User: The target is CRISPR system Cms protein Csm2 from Candidatus Lokiarchaeota: MSYKSKRNYDGRKDDRGNSGNQLVLDIKRNAENILTEEDIEKFIDLSERFGTYCAKNGISTSQIRGIFQKVKRLPDDFESSKKELNLLRPKLAYQKGRFSKLGPLTEVLDDLIKKVKDDSTLKGFKNFFEAIIAYHKAAGGAE

The starting binder is a nanobody, numbered sequentially along its chain: QVQLQESGGGLVQAGGSLRLSCAASGNTFTSFRMGWYRQAPGKEREFVAAIGFFGTTKYADSVKGRFTISRDNAKNTVYLQMNSLKPEDTAVYYCASRKKGYWGQGTQVTVSS

Predicted starting complex, target first:
Amino acid sequence: MSYKSKRNYDGRKDDRGNSGNQLVLDIKRNAENILTEEDIEKFIDLSERFGTYCAKNGISTSQIRGIFQKVKRLPDDFESSKKELNLLRPKLAYQKGRFSKLGPLTEVLDDLIKKVKDDSTLKGFKNFFEAIIAYHKAAGGAE
Amino acid sequence: QVQLQESGGGLVQAGGSLRLSCAASGNTFTSFRMGWYRQAPGKEREFVAAIGFFGTTKYADSVKGRFTISRDNAKNTVYLQMNSLKPEDTAVYYCASRKKGYWGQGTQVTVSS
Repeated sequence: MSYKSKRNYDGRKDDRGNSGNQLVLDIKRNAENILTEEDIEKFIDLSERFGTYCAKNGISTSQIRGIFQKVKRLPDDFESSKKELNLLRPKLAYQKGRFSKLGPLTEVLDDLIKKVKDDSTLKGFKNFFEAIIAYHKAAGGAE
Repeated sequence: QVQLQESGGGLVQAGGSLRLSCAASGNTFTSFRMGWYRQAPGKEREFVAAIGFFGTTKYADSVKGRFTISRDNAKNTVYLQMNSLKPEDTAVYYCASRKKGYWGQGTQVTVSS
């Protein structure tokens, strides 16, 4: 039952899988659709649910603000951005080590970064990260 | 269900331009990534261009810089502006939402040398 990837994300919950684990899995399963802007309903549903989850579980945007700002400033040209984008992955791992509650967020971002492969998917990643931050704020999340 | 109808194909000289249109009817066209695909005689259908719901575009390498995809969500229409056409661009062009399984019937583009 808890057949998804065990509770290594932040230990939430009960037997069926807690909502954090399921949500991370849903995003990973839909990563290509998110990054290619395939379906706005799924994109909005996942970003809203995940932003809200982060807000309600004590994840503040200040803990990742530097990473978010670096992503916003990346050139839209993937070949120009590729190295800096991939160097964010160890920074995410470092932030997770400092703030264990960031586990679900860093997992989602790391998985998406690994799947960015061109200008289009880079833009999709920027848009999804921004949507998570926006919905986090809308749900009353700490800055 | 979405119904897709392409138009704007025809015969054009090499170096010329055409603009293809894809009109959609049915449900929410603006919710989906839309694309153009083409199939030349005896060849497999190949990707040409796509546009996501926020307007982010992607192009096949063979058409970058020459073709521009756009969408007008108020008119439920996707466009493909094709400039600097080459004989190799000759094909039936299809408008599609490939992952949703919606395809138009196609419009013929013929580029003469």

Model: Every structure and outcome here comes from computation, not from measurement.

User: Round 1 is p.Phe54Leu in the binder's CDR2. Phe54 lies against target Glu37, Ile40, Phe43 and Asn127, and its backbone hydrogen-bonds to Glu37. What does the swap do to binding?

Model: It strengthens predicted binding and is carried forward. Leu54 keeps those contacts except Ile40, and binder Thr56 gains a backbone hydrogen bond to target Glu37. A smaller hydrophobic side chain may let the loop settle more comfortably.

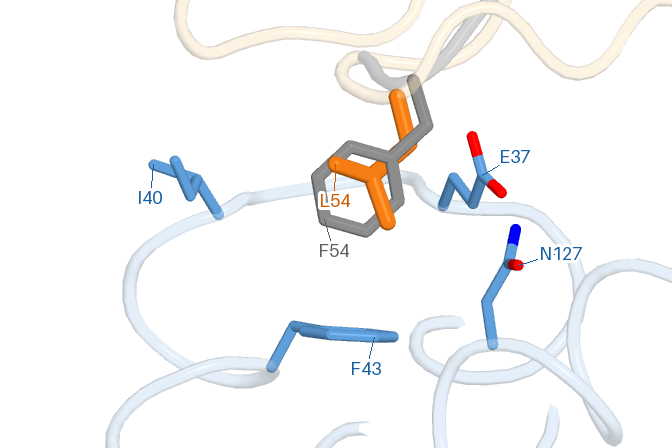
p.Phe54Leu, with the old side chain in gray, the new one in orange, and target Glu37, Ile40, Phe43 and Asn127 in blue. Only one of the repeated predictions is pictured each time, with dashes for its possible hydrogen bonds; only those that persist from model to model count as bonds in the text.

User: Round 2 is p.Lys99Pro in CDR3, where the lysine hydrogen-bonds to target Asn33 and rests on Glu38. True or false: relative to the best design so far, this would favor binding.

Model: False; it is predicted to disfavor binding strongly, so Lys99 stays. No reliable bound arrangement emerges. Proline cannot make the lysine's hydrogen bond and may also distort the loop.

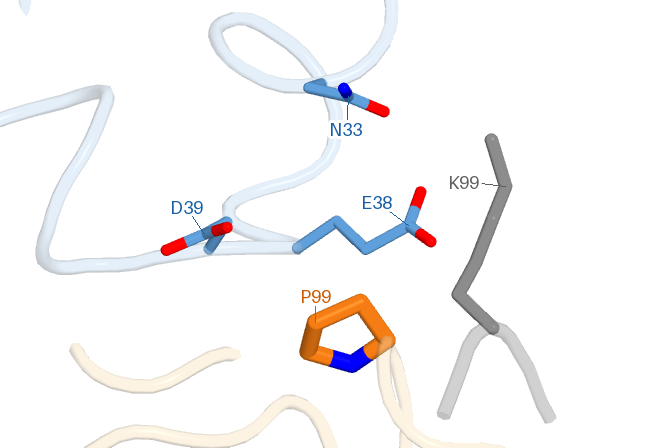
p.Lys99Pro beside target Asn33, Glu38 and Asp39.

User: Round 3 is p.Phe53Ala in CDR2. Phe53 touches target Glu37, Glu38, Asp39, Ile40 and Phe43, and shares a backbone hydrogen bond with Glu37. Would you expect this to destabilise the complex?

Model: No, the complex is predicted to be stabilised, and the swap is kept. Ala53 retains only the backbone bond and the Ile40 contact. Binder Leu54 trades target Asn127 for Ile40, while binder Arg33 loses a salt bridge to target Glu38. These losses do not explain the gain, though the ring may have been crowding the site.

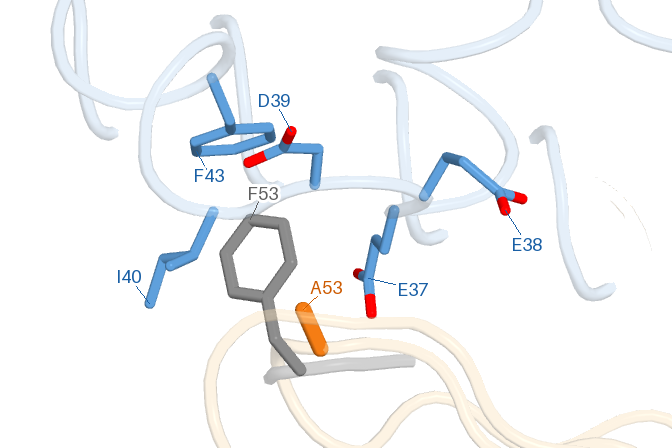
p.Phe53Ala with target Glu37, Glu38, Asp39, Ile40 and Phe43.

User: Round 4 is p.Phe32Tyr in CDR1, whose phenylalanine leans on target Asp39. Give a verdict: tighter, looser or the same binding?

Model: About the same, by prediction, so Phe32 stays. Tyrosine leans on Asp39 too, and a new hydrogen bond from binder Thr56 to target Asn127 brings no clear benefit.

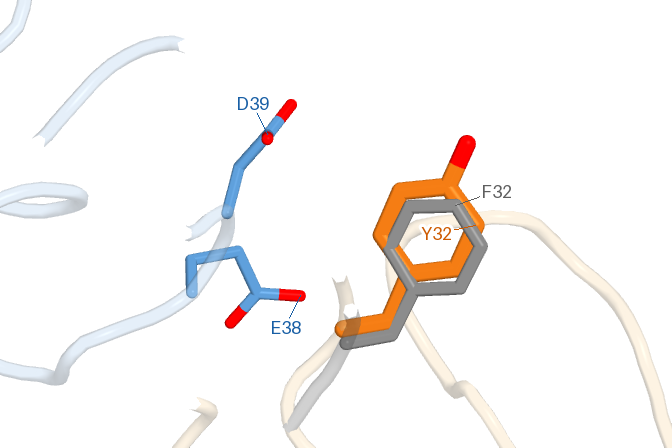
p.Phe32Tyr next to target Glu38 and Asp39.

User: Round 5 is p.Leu54Arg. This CDR2 leucine sits against target Glu37, Ile40 and Phe43, with its backbone bonded to Glu37. What happens to binding?

Model: Predicted binding weakens sharply, and Leu54 is retained. The variant cannot be placed on the target with confidence. Despite the acidic residues nearby, a long, charged side chain probably suits hydrophobic Ile40 and Phe43 poorly.

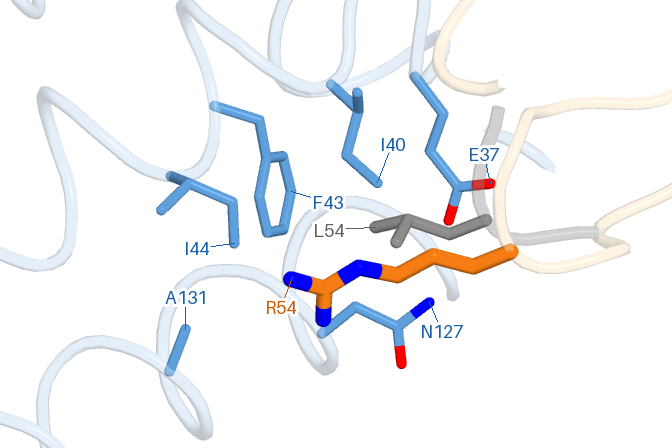
p.Leu54Arg laid onto the earlier design's pose, among target Glu37, Ile40, Phe43, Ile44 and Asn127.

User: Round 6 is p.Arg33Leu in CDR1. Arg33 lies along target Thr36 and Glu38 and hydrogen-bonds to the backbone of each. True or false: this would favor binding over the best design so far.

Model: False; modelled binding is much worse, so Arg33 stays. There is no dependable structure to inspect, but leucine probably lacks the reach and hydrogen-bond donors to engage Thr36. It also removes a positive charge facing an acidic loop.

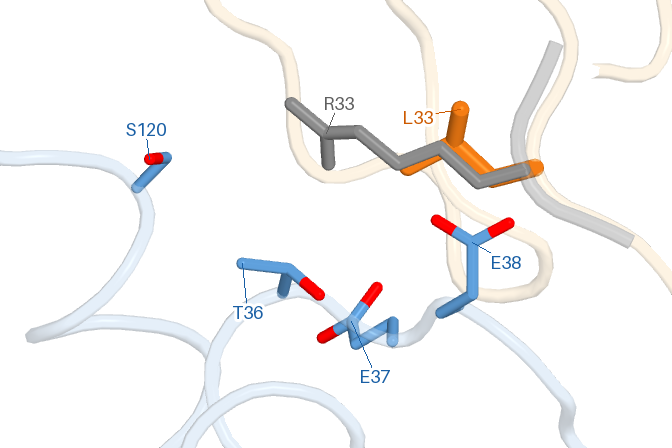
p.Arg33Leu near target Thr36, Glu37, Glu38 and Ser120.

User: Round 7 is p.Arg98Pro, at a CDR3 position with no lasting target contact. Would you expect it to destabilise the complex?

Model: No, the computed complex is more stable, and Pro98 joins the design. It makes no lasting contact either, so contacts do not explain this. Proline may stiffen CDR3 in a useful shape.

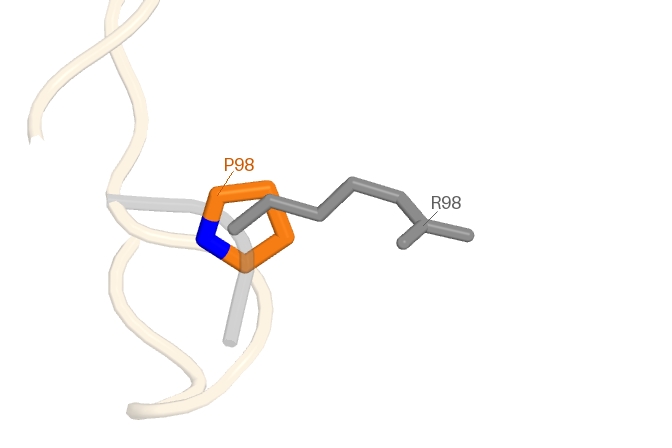
p.Arg98Pro, with no target residue close enough to draw.

User: Round 8 is p.Lys99Ser, replacing the CDR3 lysine that bonds to target Asn33 and lies against Glu38. Tighter, looser or the same?

Model: Looser, the prediction says, and Lys99 remains. Serine touches and hydrogen-bonds to Glu38 but misses Asn33. Together with the proline result at this position, that suggests lysine's length and charge are useful.

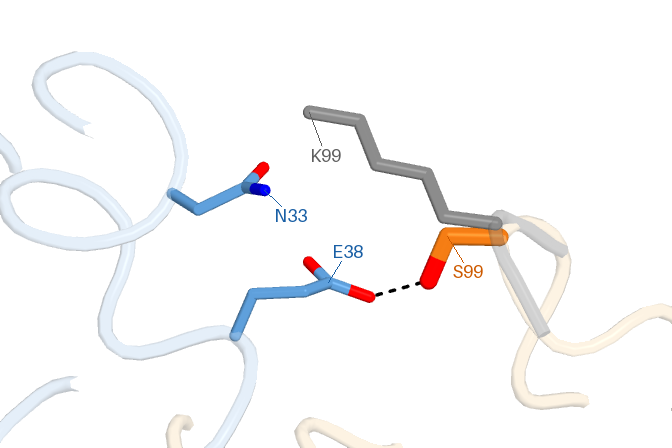
p.Lys99Ser with target Asn33 and Glu38.

User: Round 9 repeats p.Phe32Tyr, now with binder Pro98 in place and Phe32 still against target Asp39. True or false: this would boost affinity.

Model: False; predicted affinity stays level, and the swap is dropped. Either ring meets Asp39, so the hydroxyl appears to add little.

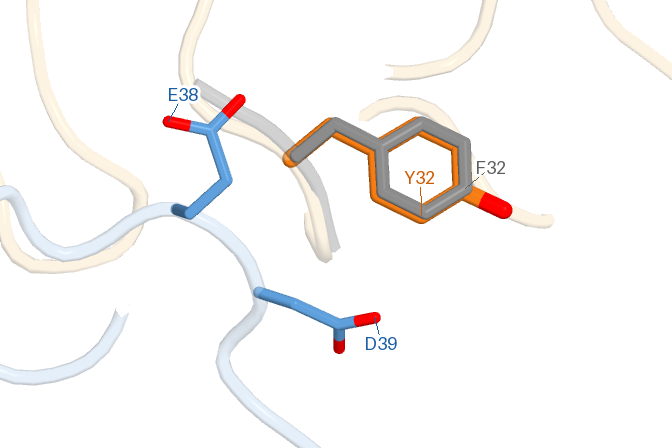
p.Phe32Tyr beside target Glu38 and Asp39.

User: Round 10 is p.Ser97Glu in CDR3, where the serine only grazes target Glu38. What does that do to binding?

Model: It greatly weakens predicted binding, so Ser97 stays. The glutamate finds no stable partner, and binder Lys100 loses its salt bridge to target Asp39. Repulsion between the added negative charge and the target's acidic loop is a likely cause.

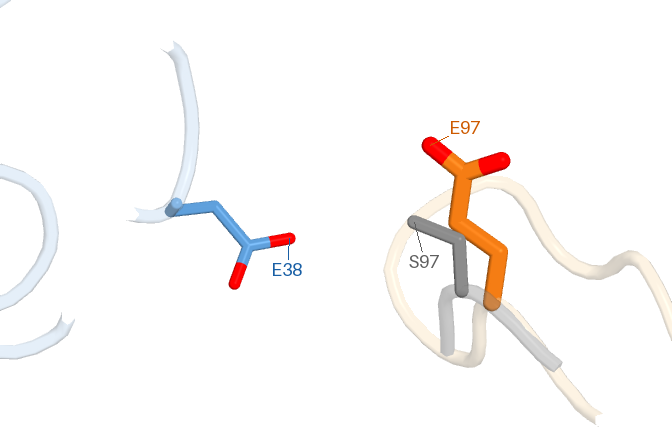
p.Ser97Glu near target Glu38.

User: Round 11 is p.Ser31Arg in CDR1. Ser31 shares a backbone hydrogen bond with target Ile40. True or false: compared with the best design so far, this would favor binding.

Model: True, as modelled, and the swap is carried forward. Arg31 keeps the backbone bond, lies across target Asp39, Ile40 and Glu41, and forms salt bridges with both acids. Its reach and positive charge probably exploit a surface that serine leaves unused.

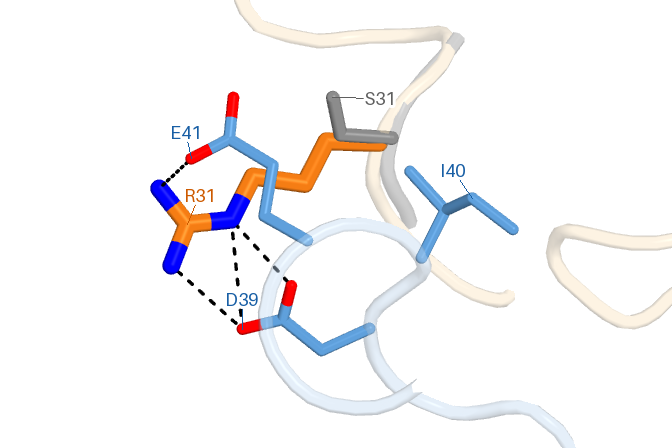
p.Ser31Arg with target Asp39, Ile40 and Glu41.

User: Round 12 is p.Leu54Trp, at the CDR2 leucine touching target Glu37, Ile40 and Phe43. Would you expect a less stable complex?

Model: Yes, it is predicted to be far less stable, and Leu54 stays. Tryptophan keeps those contacts and the backbone bond, and also reaches target Ile44. Contacts alone do not explain the loss; its bulk may strain the fit.

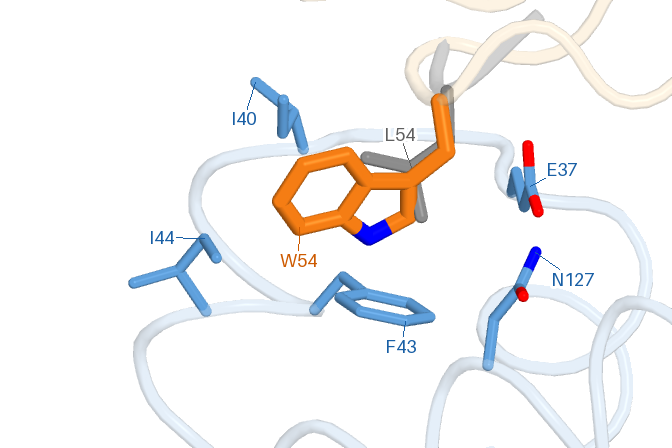
p.Leu54Trp among target Glu37, Ile40, Phe43, Ile44 and Asn127.

User: Round 13 is p.Arg31Phe in CDR1, replacing the arginine that touches target Ile40 and pairs with Asp39 and Glu41. Your verdict: tighter, looser or the same?

Model: Much looser in the prediction, so Arg31 is retained. Phenylalanine keeps the backbone bond to Ile40 and touches Ile40 and Glu41, but both salt bridges vanish. Binder Arg33 gains one with target Glu38, apparently too little to compensate. Charge seems to matter more here than size.

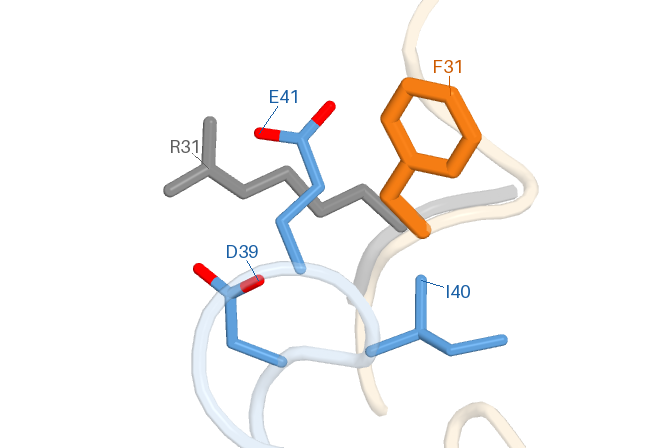
p.Arg31Phe beside target Asp39, Ile40 and Glu41.

User: Round 14 is p.Gly52Asn in CDR2, where the glycine just brushes target Thr36 and Glu37. True or false: this would raise affinity.

Model: False; computed affinity falls steeply, and Gly52 stays. No convincing binding mode is found. There may be no room for a side chain, or the loop may need a backbone shape that glycine adopts more easily.

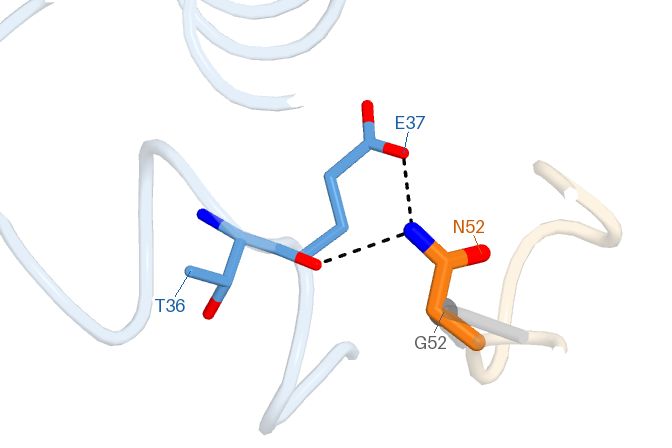
p.Gly52Asn next to target Thr36 and Glu37.

User: Round 15 is p.Phe32Tyr again, with Phe32 resting on target Asp39 and now neighbouring binder Arg31. What does it do to binding here?

Model: Nothing notable; predicted binding holds steady, and Phe32 remains. Tyrosine makes the same contact, suggesting that the position is indifferent to the hydroxyl even with this new neighbour.

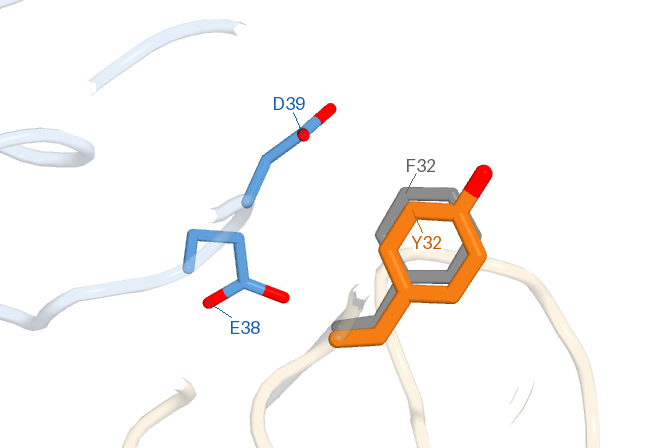
p.Phe32Tyr with target Glu38 and Asp39.

User: Round 16 is p.Ala53Val in CDR2. Ala53 touches target Ile40 and bonds to Glu37 backbone to backbone. True or false: this would favor binding relative to the best design so far.

Model: False; binding is expected to be about unchanged, so Ala53 stays. Valine keeps both interactions and adds packing against target Glu37 and Asp39, while binder Leu54 regains target Asn127. The site seems to accept a little more bulk without rewarding it.

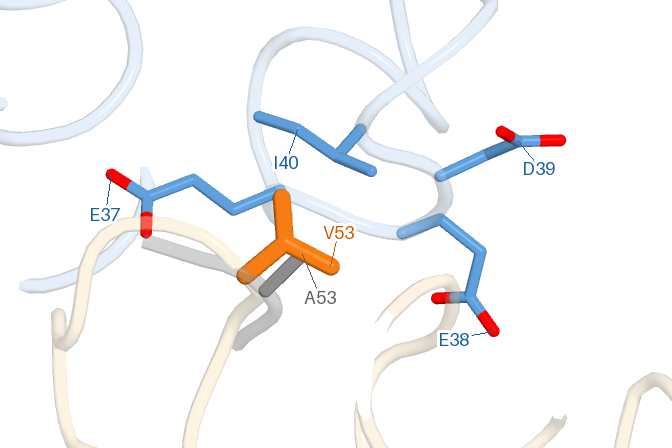
p.Ala53Val near target Glu37, Glu38, Asp39 and Ile40.

User: Round 17 is p.Leu54Tyr, where the CDR2 leucine still meets target Glu37, Ile40 and Phe43. Would you expect it to destabilise the complex?

Model: Yes, markedly, according to the prediction, and Leu54 is kept. Tyrosine preserves those contacts and the backbone bond and adds target Asn127, so no missing contact accounts for the result. Phenylalanine and tryptophan also trail leucine, which suggests that aromatic rings fit less well here.

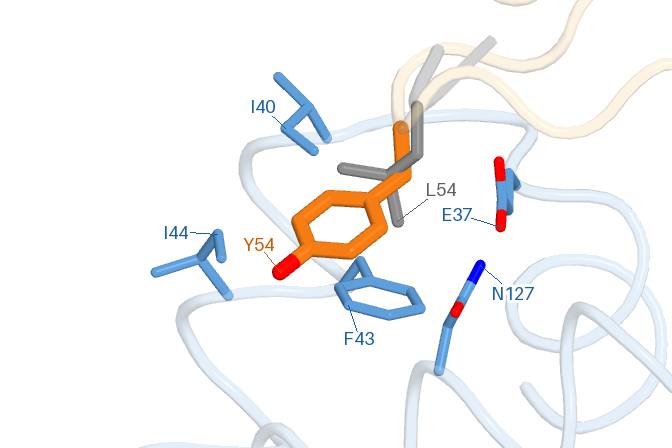
p.Leu54Tyr among target Glu37, Ile40, Phe43, Ile44 and Asn127.

User: Which design is best overall?

Model: The one combining p.Ser31Arg, p.Phe53Ala, p.Phe54Leu and p.Arg98Pro. It is predicted to bind far better than the starting nanobody, and its interface is modelled with confidence.

Its sequence is: QVQLQESGGGLVQAGGSLRLSCAASGNTFTRFRMGWYRQAPGKEREFVAAIGALGTTKYADSVKGRFTISRDNAKNTVYLQMNSLKPEDTAVYYCASPKKGYWGQGTQVTVSS

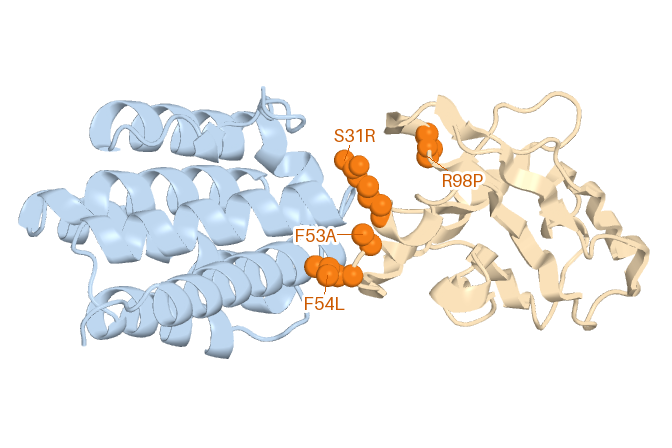
The whole final complex, with the target in pale blue, the binder in pale orange, and side chains that differ from the start as orange spheres.

User: What does this target want from a binder?

Model: The predictions favor long, positive side chains around the target's acidic stretch from Glu37 to Glu41. Binder Arg31 pairs with target Asp39 and Glu41, binder Arg33 holds target Thr36 and Glu38, and binder Lys99 spans target Asn33 and Glu38. Backbone hydrogen bonds from binder positions 31, 33, 53 and 54 anchor the same stretch.

In CDR2 they favor compact residues: glycine at 52, alanine or valine at 53, and leucine at 54 against target Ile40 and Phe43. Binder position 32 accepts phenylalanine or tyrosine, and proline at 98 seems to help indirectly. Binder Thr56 bonds to target Glu37 and binder Lys58 pairs with target Asp118, though no swap tests either.

They disfavor aromatics or arginine at binder position 54, asparagine at 52, glutamate at 97, and removing the positive side chains at 31, 33 or 99. Matching charge and size appears to matter more than adding contacts.